Biochemist: A glutamate juts from a helix beside a hydrophobic patch on our target, a multi-ubiquitin domain-containing protein from Pseudomonadota. How does the nanobody meet it? Both chains are numbered sequentially.

Target: MNTSVHESKQQKHAVHIKIDEVQYVLPSNEATGAELRALVPVPGDRDLWLDVHGPKDDILIRPESNYDVKSGSDFYTAPSTINPGGM

Starting nanobody: EVQLVESGGGVVQPGGSLRLSCAASGFTFSIYGFYWYRQAAGIERELIASIDKDGETFYVDSVKGRFTISRDNSENTMYLQMNSLRAEDTGLYYCAALTAVLVNGIPVVLKYWGQGTLVTVSS

Here is the predicted structure of the unmutated complex.
């Protein structure tokens, strides 16, 4: 049993998030953007965003960055390009 | 039981090449995404490359154009081809695997790590 406690019991929490309205249970409160993106089967031309509740802009999740993820975090995917159109 | 076993590390001169392997067993390889991390002395482990279950790749800027991640689902193995190696590429290289499985109808994310393989770039 000596190696089974190298992590503190209090550091290992189930973290519950949503991505595109699908709930996931994560093994820790840290994840890279690449790891989060891999949980959904989306085309490479869609971006992953964190829905920041309230008036602030949502956060684009970058693959290389590490994120502090909390239970209740809501993520979504959206097309990478927004053209207002105009012909 | 799940196992990830890295191999292919070693000592190489600057400008040389190495190919790392991450052999997986104990799970269905094709549903996992795979990741290479690097840890140099005195620094935190950093993501350097990934490949998802559909073959889509990502590289950090410091390795783009020099490193290529790939997967062979028929051999249950992920690879990292490292070319044009530099002294700053020295470090312990870890593979990791990540997927989600249903537990009582809820996707639960699983993440596994290999033991690491040492790459030393020195003249």
């Amino acid at each position: 049993m000596n190696t089974s406690v190298h992590e503190s019991k209090q550091q290992k929490h189930a973290v519950h998030i949503k991505i595109d309205e699908v709930q996931y249970v994560l093994p820790s409160n840290e994840a890279t953007g690449a790891e989060l993106r891999a949980l959904v089967p989306v085309p490479g031309d869609r971006d992953l965003w964190l829905d920041v509740h309230g008036p602030k802009d949502d956060i684009l999740i970058r693959p290389e960055s590490n994120y502090d993820v909390k239970s209740g975090s809501d993520f979504y995917t959206a097309p990478s390009t927004i053209n207002p159109g105009g012909m | 039981e799940v196992q990830l076993v890295e191999s292919g590390g070693g000592v190489v001169q600057p400008g040389g090449s190495l190919r790392l392997s991450c052999a997986a067993s104990g799970f269905t390889f094709s549903i996992y995404g795979f990741y290479w991390y690097r840890q140099a002395a005195g620094i935190e482990r950093e993501l350097i490359a990934s490949i998802d279950k559909d073959g889509e790749t990502f590289y950090v800027d410091s390795v783009k154009g020099r490193f290529t991640i790939s997967r062979d689902n028929s051999e249950n193995t992920m690879y990292l081809q490292m070319n044009s190696l530099r002294a700053e590429d020295t470090g312990l290289y870890y593979c990791a695997a990540l997927t989600a499985v249903l537990v009582n109808g809820i996707p639960v994310v699983l993440k596994y790590w290999g033991q690491g393989t040492l790459v030393t770039v020195s003249s």

Structural biologist: That is the target's Glu35, contacted by the binder's Tyr35, Tyr37, Leu98 and Lys111. Nearby, CDR3 pairs its backbone with a target strand at Val25. All structures and binding changes here are computed predictions, not measurements.

Biochemist: What does V109A do in CDR3?

Structural biologist: It is predicted to diminish binding. Val109 makes a backbone hydrogen bond with target Val25 and rests against Leu26, Pro27 and Leu39. The mutant cannot be placed reliably, but alanine probably underfills that patch.

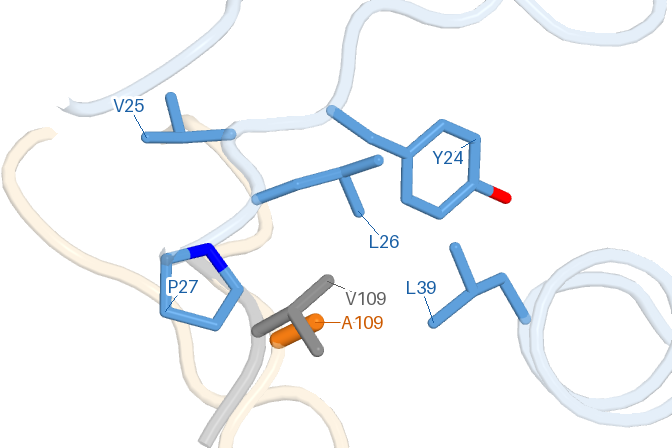
V109A near target Leu26, Pro27 and Leu39, with the old side chain gray, the new one orange and target residues blue. Each close-up shows one of several predicted models, with close polar atoms joined by dashes; a bond that most other predictions lack is treated as absent in the text.

Biochemist: And Y35E, in CDR1?

Structural biologist: Predicted affinity is far lower. Tyr35 lies against target Ala34 and Glu35, whereas the mutant has no dependable pose. Losing the ring and bringing like charges together could both contribute.

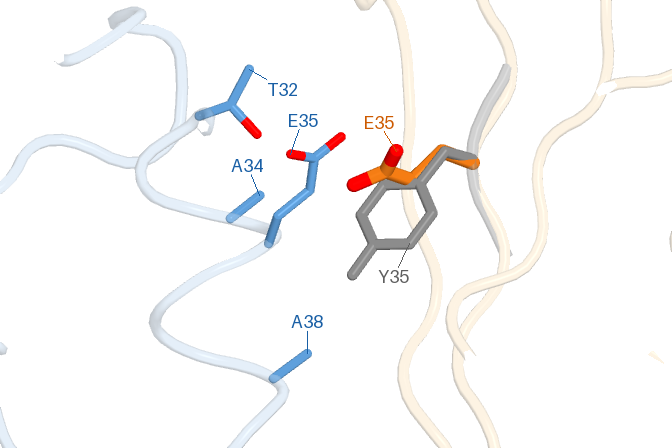
Y35E overlaid on the earlier pose, near target Ala34 and Glu35.

Biochemist: What about Y32N+D52N+K111R?

Structural biologist: It is predicted to boost binding and becomes the incumbent, the design we build on and compare against. Lys111 formed a salt bridge with target Glu35. Arginine's broader charged group keeps that, adds one to Glu7, and hydrogen-bonds to Ser28 and the Glu30 backbone.

Binder positions 32 and 52 had no consistent contacts; now Asn32 grazes target Ala38 and Leu39, and Asn52 meets Ala38. The pose shifts, pairing binder Glu56 with target Arg37 and binder Leu98 with target Leu39. No single substitution can take the credit.

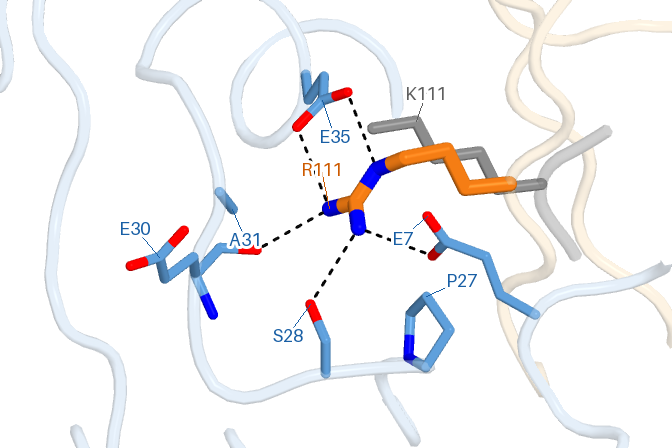
K111R among target Glu7, Ser28, Glu30 and Glu35.

Biochemist: How does Y35R+L98K+V109Y compare?

Structural biologist: It comes out far behind in the prediction, with no trustworthy pose. The original residues cover target Ala34, Glu35 and the patch around Leu39, where added charge and bulk may fit poorly.

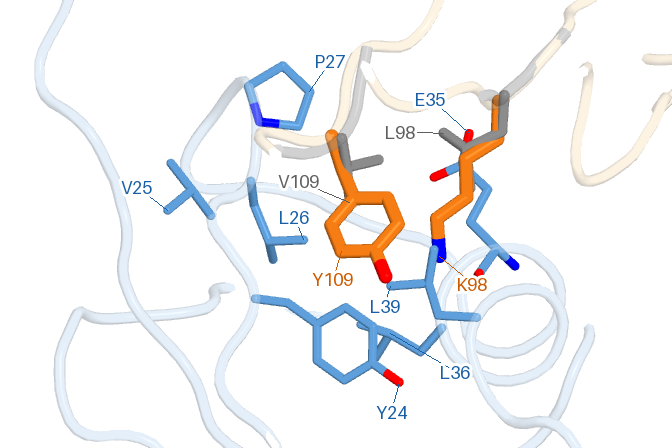
V109Y and L98K overlaid on the earlier pose, near target Leu26, Glu35 and Leu39.

Biochemist: What does V109A do in this background?

Structural biologist: Predicted affinity is lower again. Ala109 retains the backbone bond to target Val25 and touches Leu26, but loses Pro27 and Leu39, suggesting that side-chain packing matters. Binder Arg111 also loses its bridge to target Glu7.

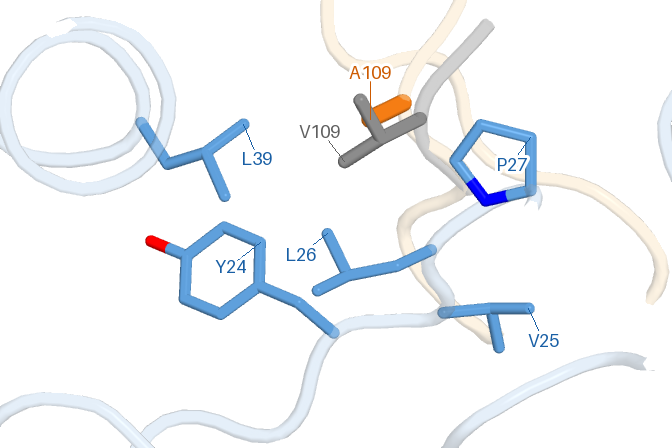
V109A beside target Val25, Leu26, Pro27 and Leu39.

Biochemist: And I106F, earlier in CDR3?

Structural biologist: That is predicted to be deleterious. Either side chain contacts target Gln23, and although the Glu7 bridge disappears, the local contacts offer no clear explanation.

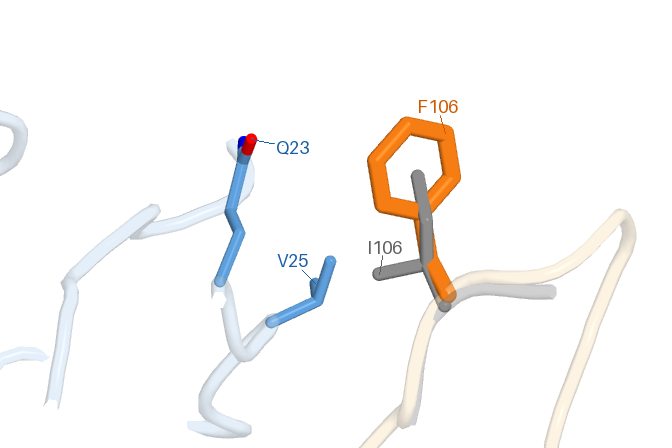
I106F beside target Gln23 and Val25.

Biochemist: What happens with N52V+L98Y+I106S?

Structural biologist: Predicted binding falls sharply. The original residues touch target Ala38, Glu35 with Leu39, and Gln23, respectively. Tyrosine might crowd the helix, but the mutant's placement is uncertain and the effects cannot be separated.

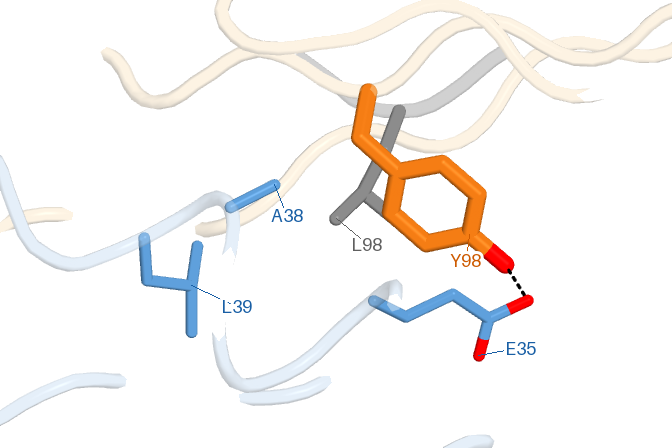
L98Y near target Glu35, Ala38 and Leu39.

Biochemist: And R111D?

Structural biologist: It is predicted to be strongly deleterious, and no reliable pose emerges. Arg111 pairs with target Glu7 and Glu35, so aspartate would presumably replace attraction with repulsion.

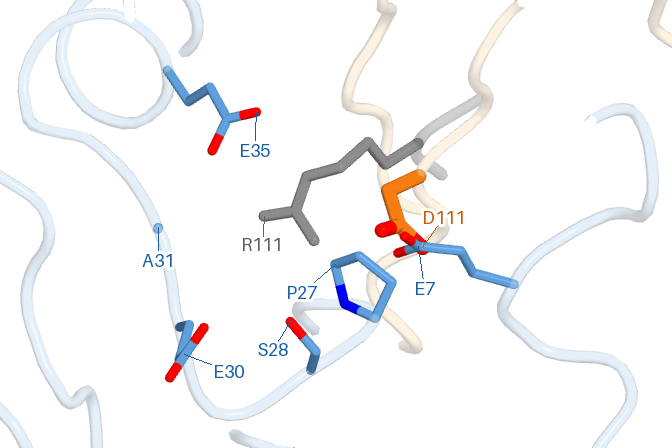
R111D overlaid on the earlier pose, near target Glu7, Ser28 and Glu35.

Biochemist: How about N32D+Y35F+S50D?

Structural biologist: It is predicted to be about neutral, so the incumbent stays. Phe35 keeps tyrosine's contacts with target Ala34 and Glu35 and adds Ala38, suggesting the hydroxyl is dispensable here. Binder positions 32 and 50 still only brush the helix. The shifted pose gains a hydrogen bond from binder Tyr37 to target Thr32 but loses the bridges to target Arg37 and Glu7.

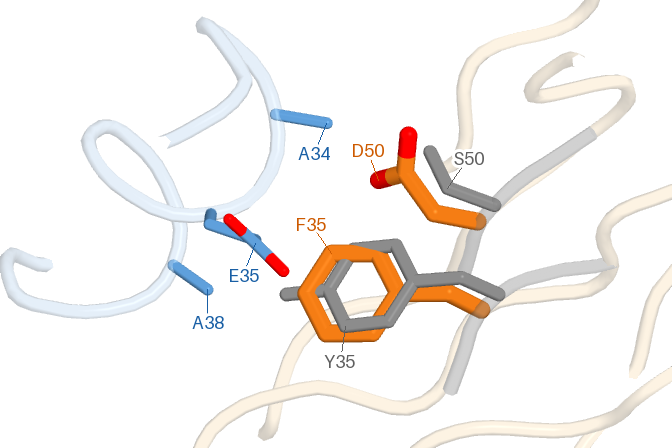
Y35F and S50D beside target Ala34, Glu35 and Ala38.

Biochemist: What of P107N+V109A+R111D?

Structural biologist: This mutant comes out behind in the prediction. Asn107 adds hydrogen bonding to the backbone of target Gln23, but Ala109 loses target Pro27, and Asp111 sits near the like-charged Glu35. The extra strand pairing might explain why the drop is smaller than for R111D alone.

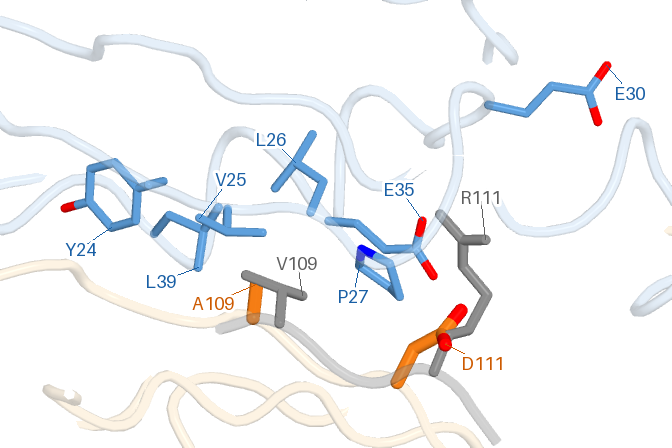
R111D and V109A near target Leu26, Pro27, Glu35 and Leu39.

Biochemist: What does L98K do by itself?

Structural biologist: It is predicted to diminish binding greatly. Leu98 nestles against target Glu35 and Leu39, while the mutant finds no convincing pose. Burying a charge there probably costs more than the nearby glutamate can repay.

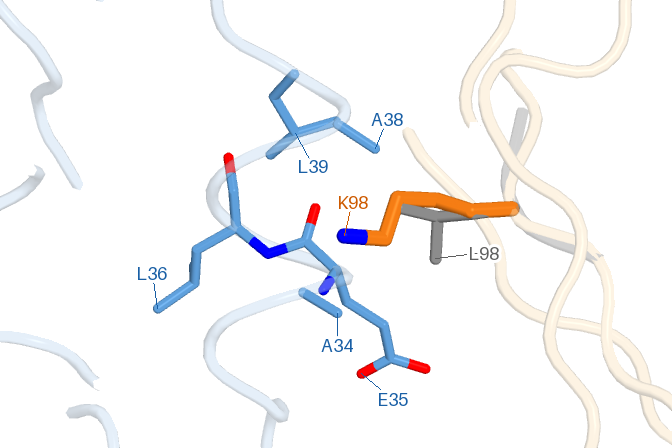
L98K overlaid on the earlier pose, near target Glu35 and Leu39.

Biochemist: And P107T?

Structural biologist: Predicted affinity is essentially unchanged, and the incumbent stands. Unlike proline, threonine has a backbone NH, and it adds pairing with target Gln23 while keeping Tyr24 and Val25. Losing the Glu7 bridge and binder Val108's contact with target Val25 may offset that.

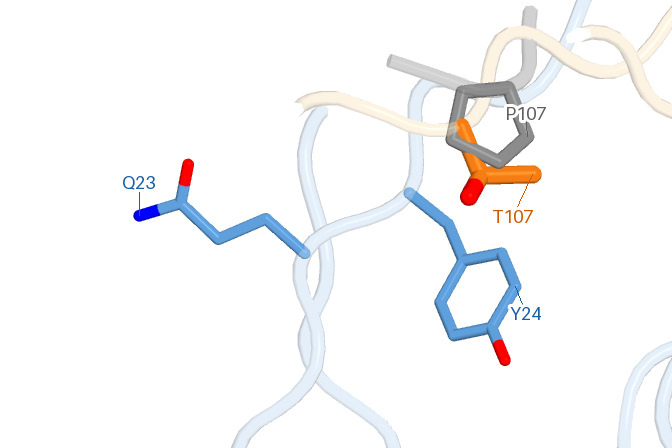
P107T beside target Gln23 and Tyr24.

Biochemist: What about Y112L, at the end of CDR3?

Structural biologist: The substitution is predicted to be deleterious. Tyr112 leans on target His6, whereas leucine finds no consistent partner, and the Glu7 bridge goes too. The ring may help hold the target's N-terminal stretch.

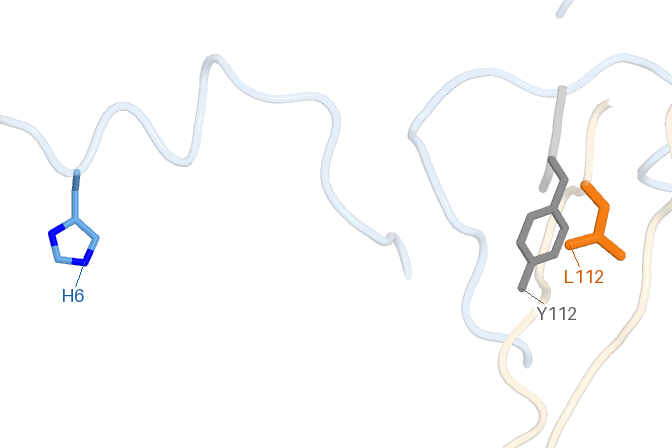
Y112L beside target His6.

Biochemist: How does Y35D+P107H+V108L fare?

Structural biologist: Its predicted affinity is much lower, and its pose is unresolved. Pro107 and Val108 lay along target Tyr24 and Val25. An acid replacing Tyr35 beside target Glu35 recalls Y35E, though any of the substitutions could contribute.

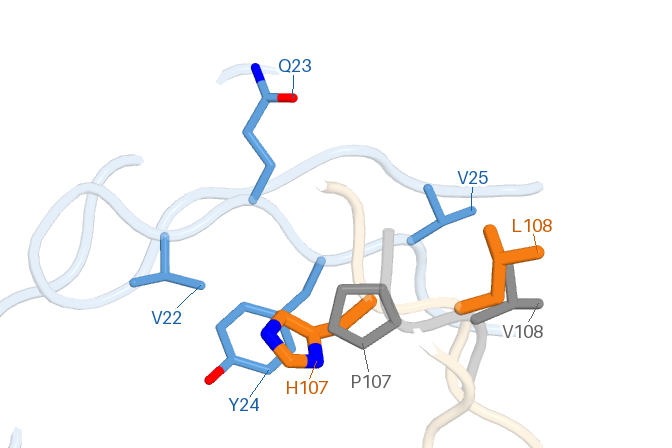
P107H and V108L along target Val22 to Val25.

Biochemist: And F58L+V109L+Y112S?

Structural biologist: Together they are predicted to diminish binding. Phe58 covered target Pro63 and Glu64, but leucine reaches only Pro63. Leu109 trades target Pro27 for Tyr24, Ser112 loses target His6, and the bridges to target Arg37 and Glu7 vanish. Lost aromatic packing is a plausible cause, so V109L cannot be judged alone.

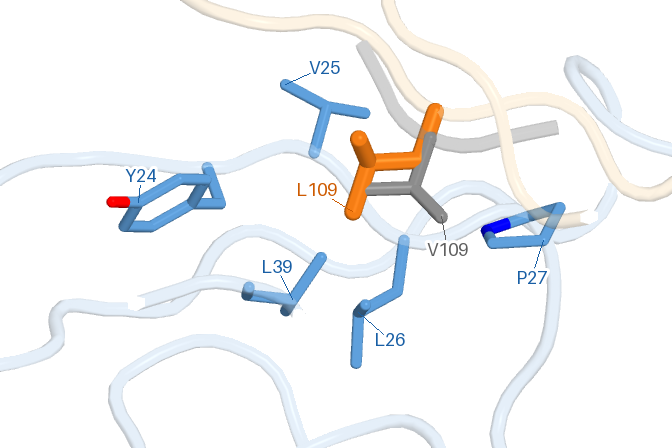
V109L among target Tyr24, Leu26, Pro27 and Leu39.

Biochemist: What does P107Y do?

Structural biologist: It comes out ahead in the prediction and becomes the incumbent. Tyr107 keeps proline's contacts, pairs with the backbone of target Gln23 and reaches Val22, while binder Ile106 gains target Tyr24. Threonine made the same backbone bonds and likewise lost the Val108 contact and Glu7 bridge, so the added packing probably makes the difference.

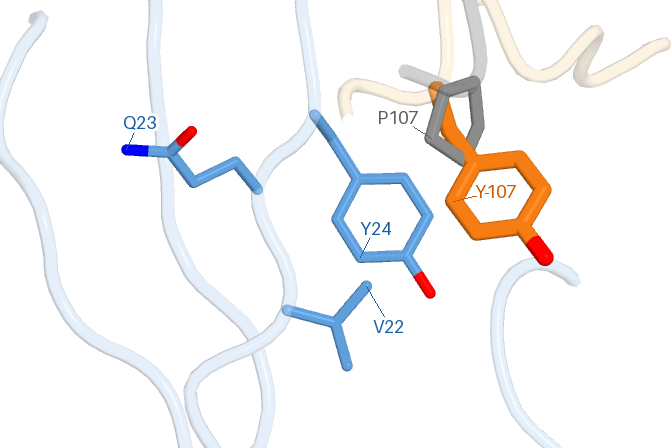
P107Y beside target Val22, Gln23 and Tyr24.

Biochemist: And L98P+Y107F+R111S?

Structural biologist: Predicted affinity drops steeply, leaving no credible pose. Removing Leu98 and Arg111, which both engage target Glu35, could account for that, so we learn little about phenylalanine against target Val22 and Tyr24.

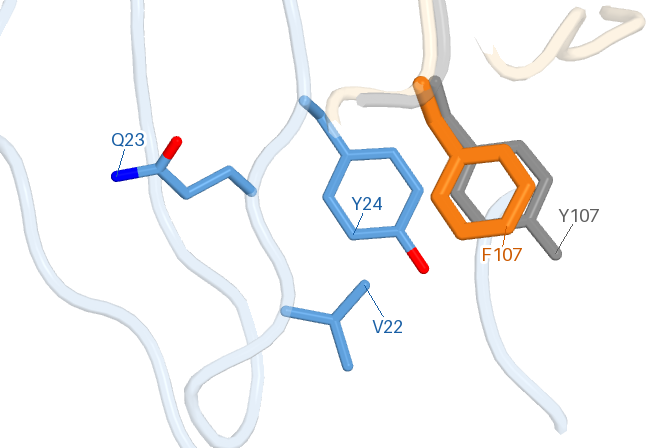
Y107F near target Val22, Gln23 and Tyr24.

Biochemist: Which design is best overall?

Structural biologist: Y32N+D52N+P107Y+K111R, which is far ahead of the start in the prediction, with a moderately confident interface.

Its sequence: EVQLVESGGGVVQPGGSLRLSCAASGFTFSINGFYWYRQAAGIERELIASINKDGETFYVDSVKGRFTISRDNSENTMYLQMNSLRAEDTGLYYCAALTAVLVNGIYVVLRYWGQGTLVTVSS

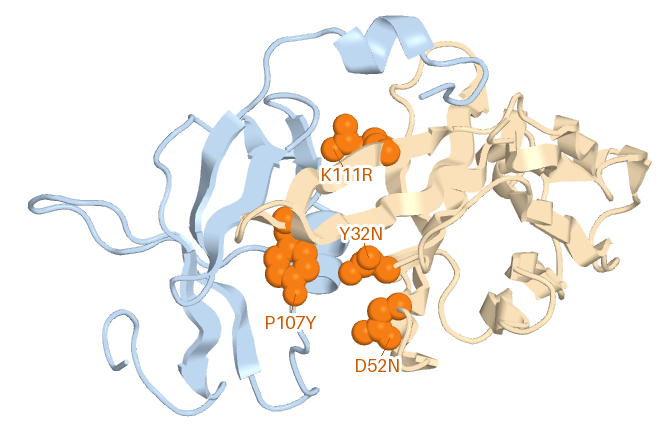
The final complex, with the target pale blue, the binder pale orange and side chains that differ from the start as orange spheres.

Biochemist: So what does this target want from a binder?

Structural biologist: The predictions favor a CDR3 that pairs with the target strand at Gln23 and Val25, with tyrosine at 107 covering target Val22 and Tyr24, and valine at 109 filling the patch of target Leu26, Pro27 and Leu39. Around target Glu35, they favor an aromatic ring at binder position 35, leucine at 98 and a positive residue at 111, where arginine arrived alongside Asn32 and Asn52. They also support keeping the binder's Ile106, Tyr112 and, less certainly, Phe58, while the bridge to target Glu7 appears optional. They disfavor acids at binder positions 35 and 111, lysine at 98 and shrinking 109 to alanine.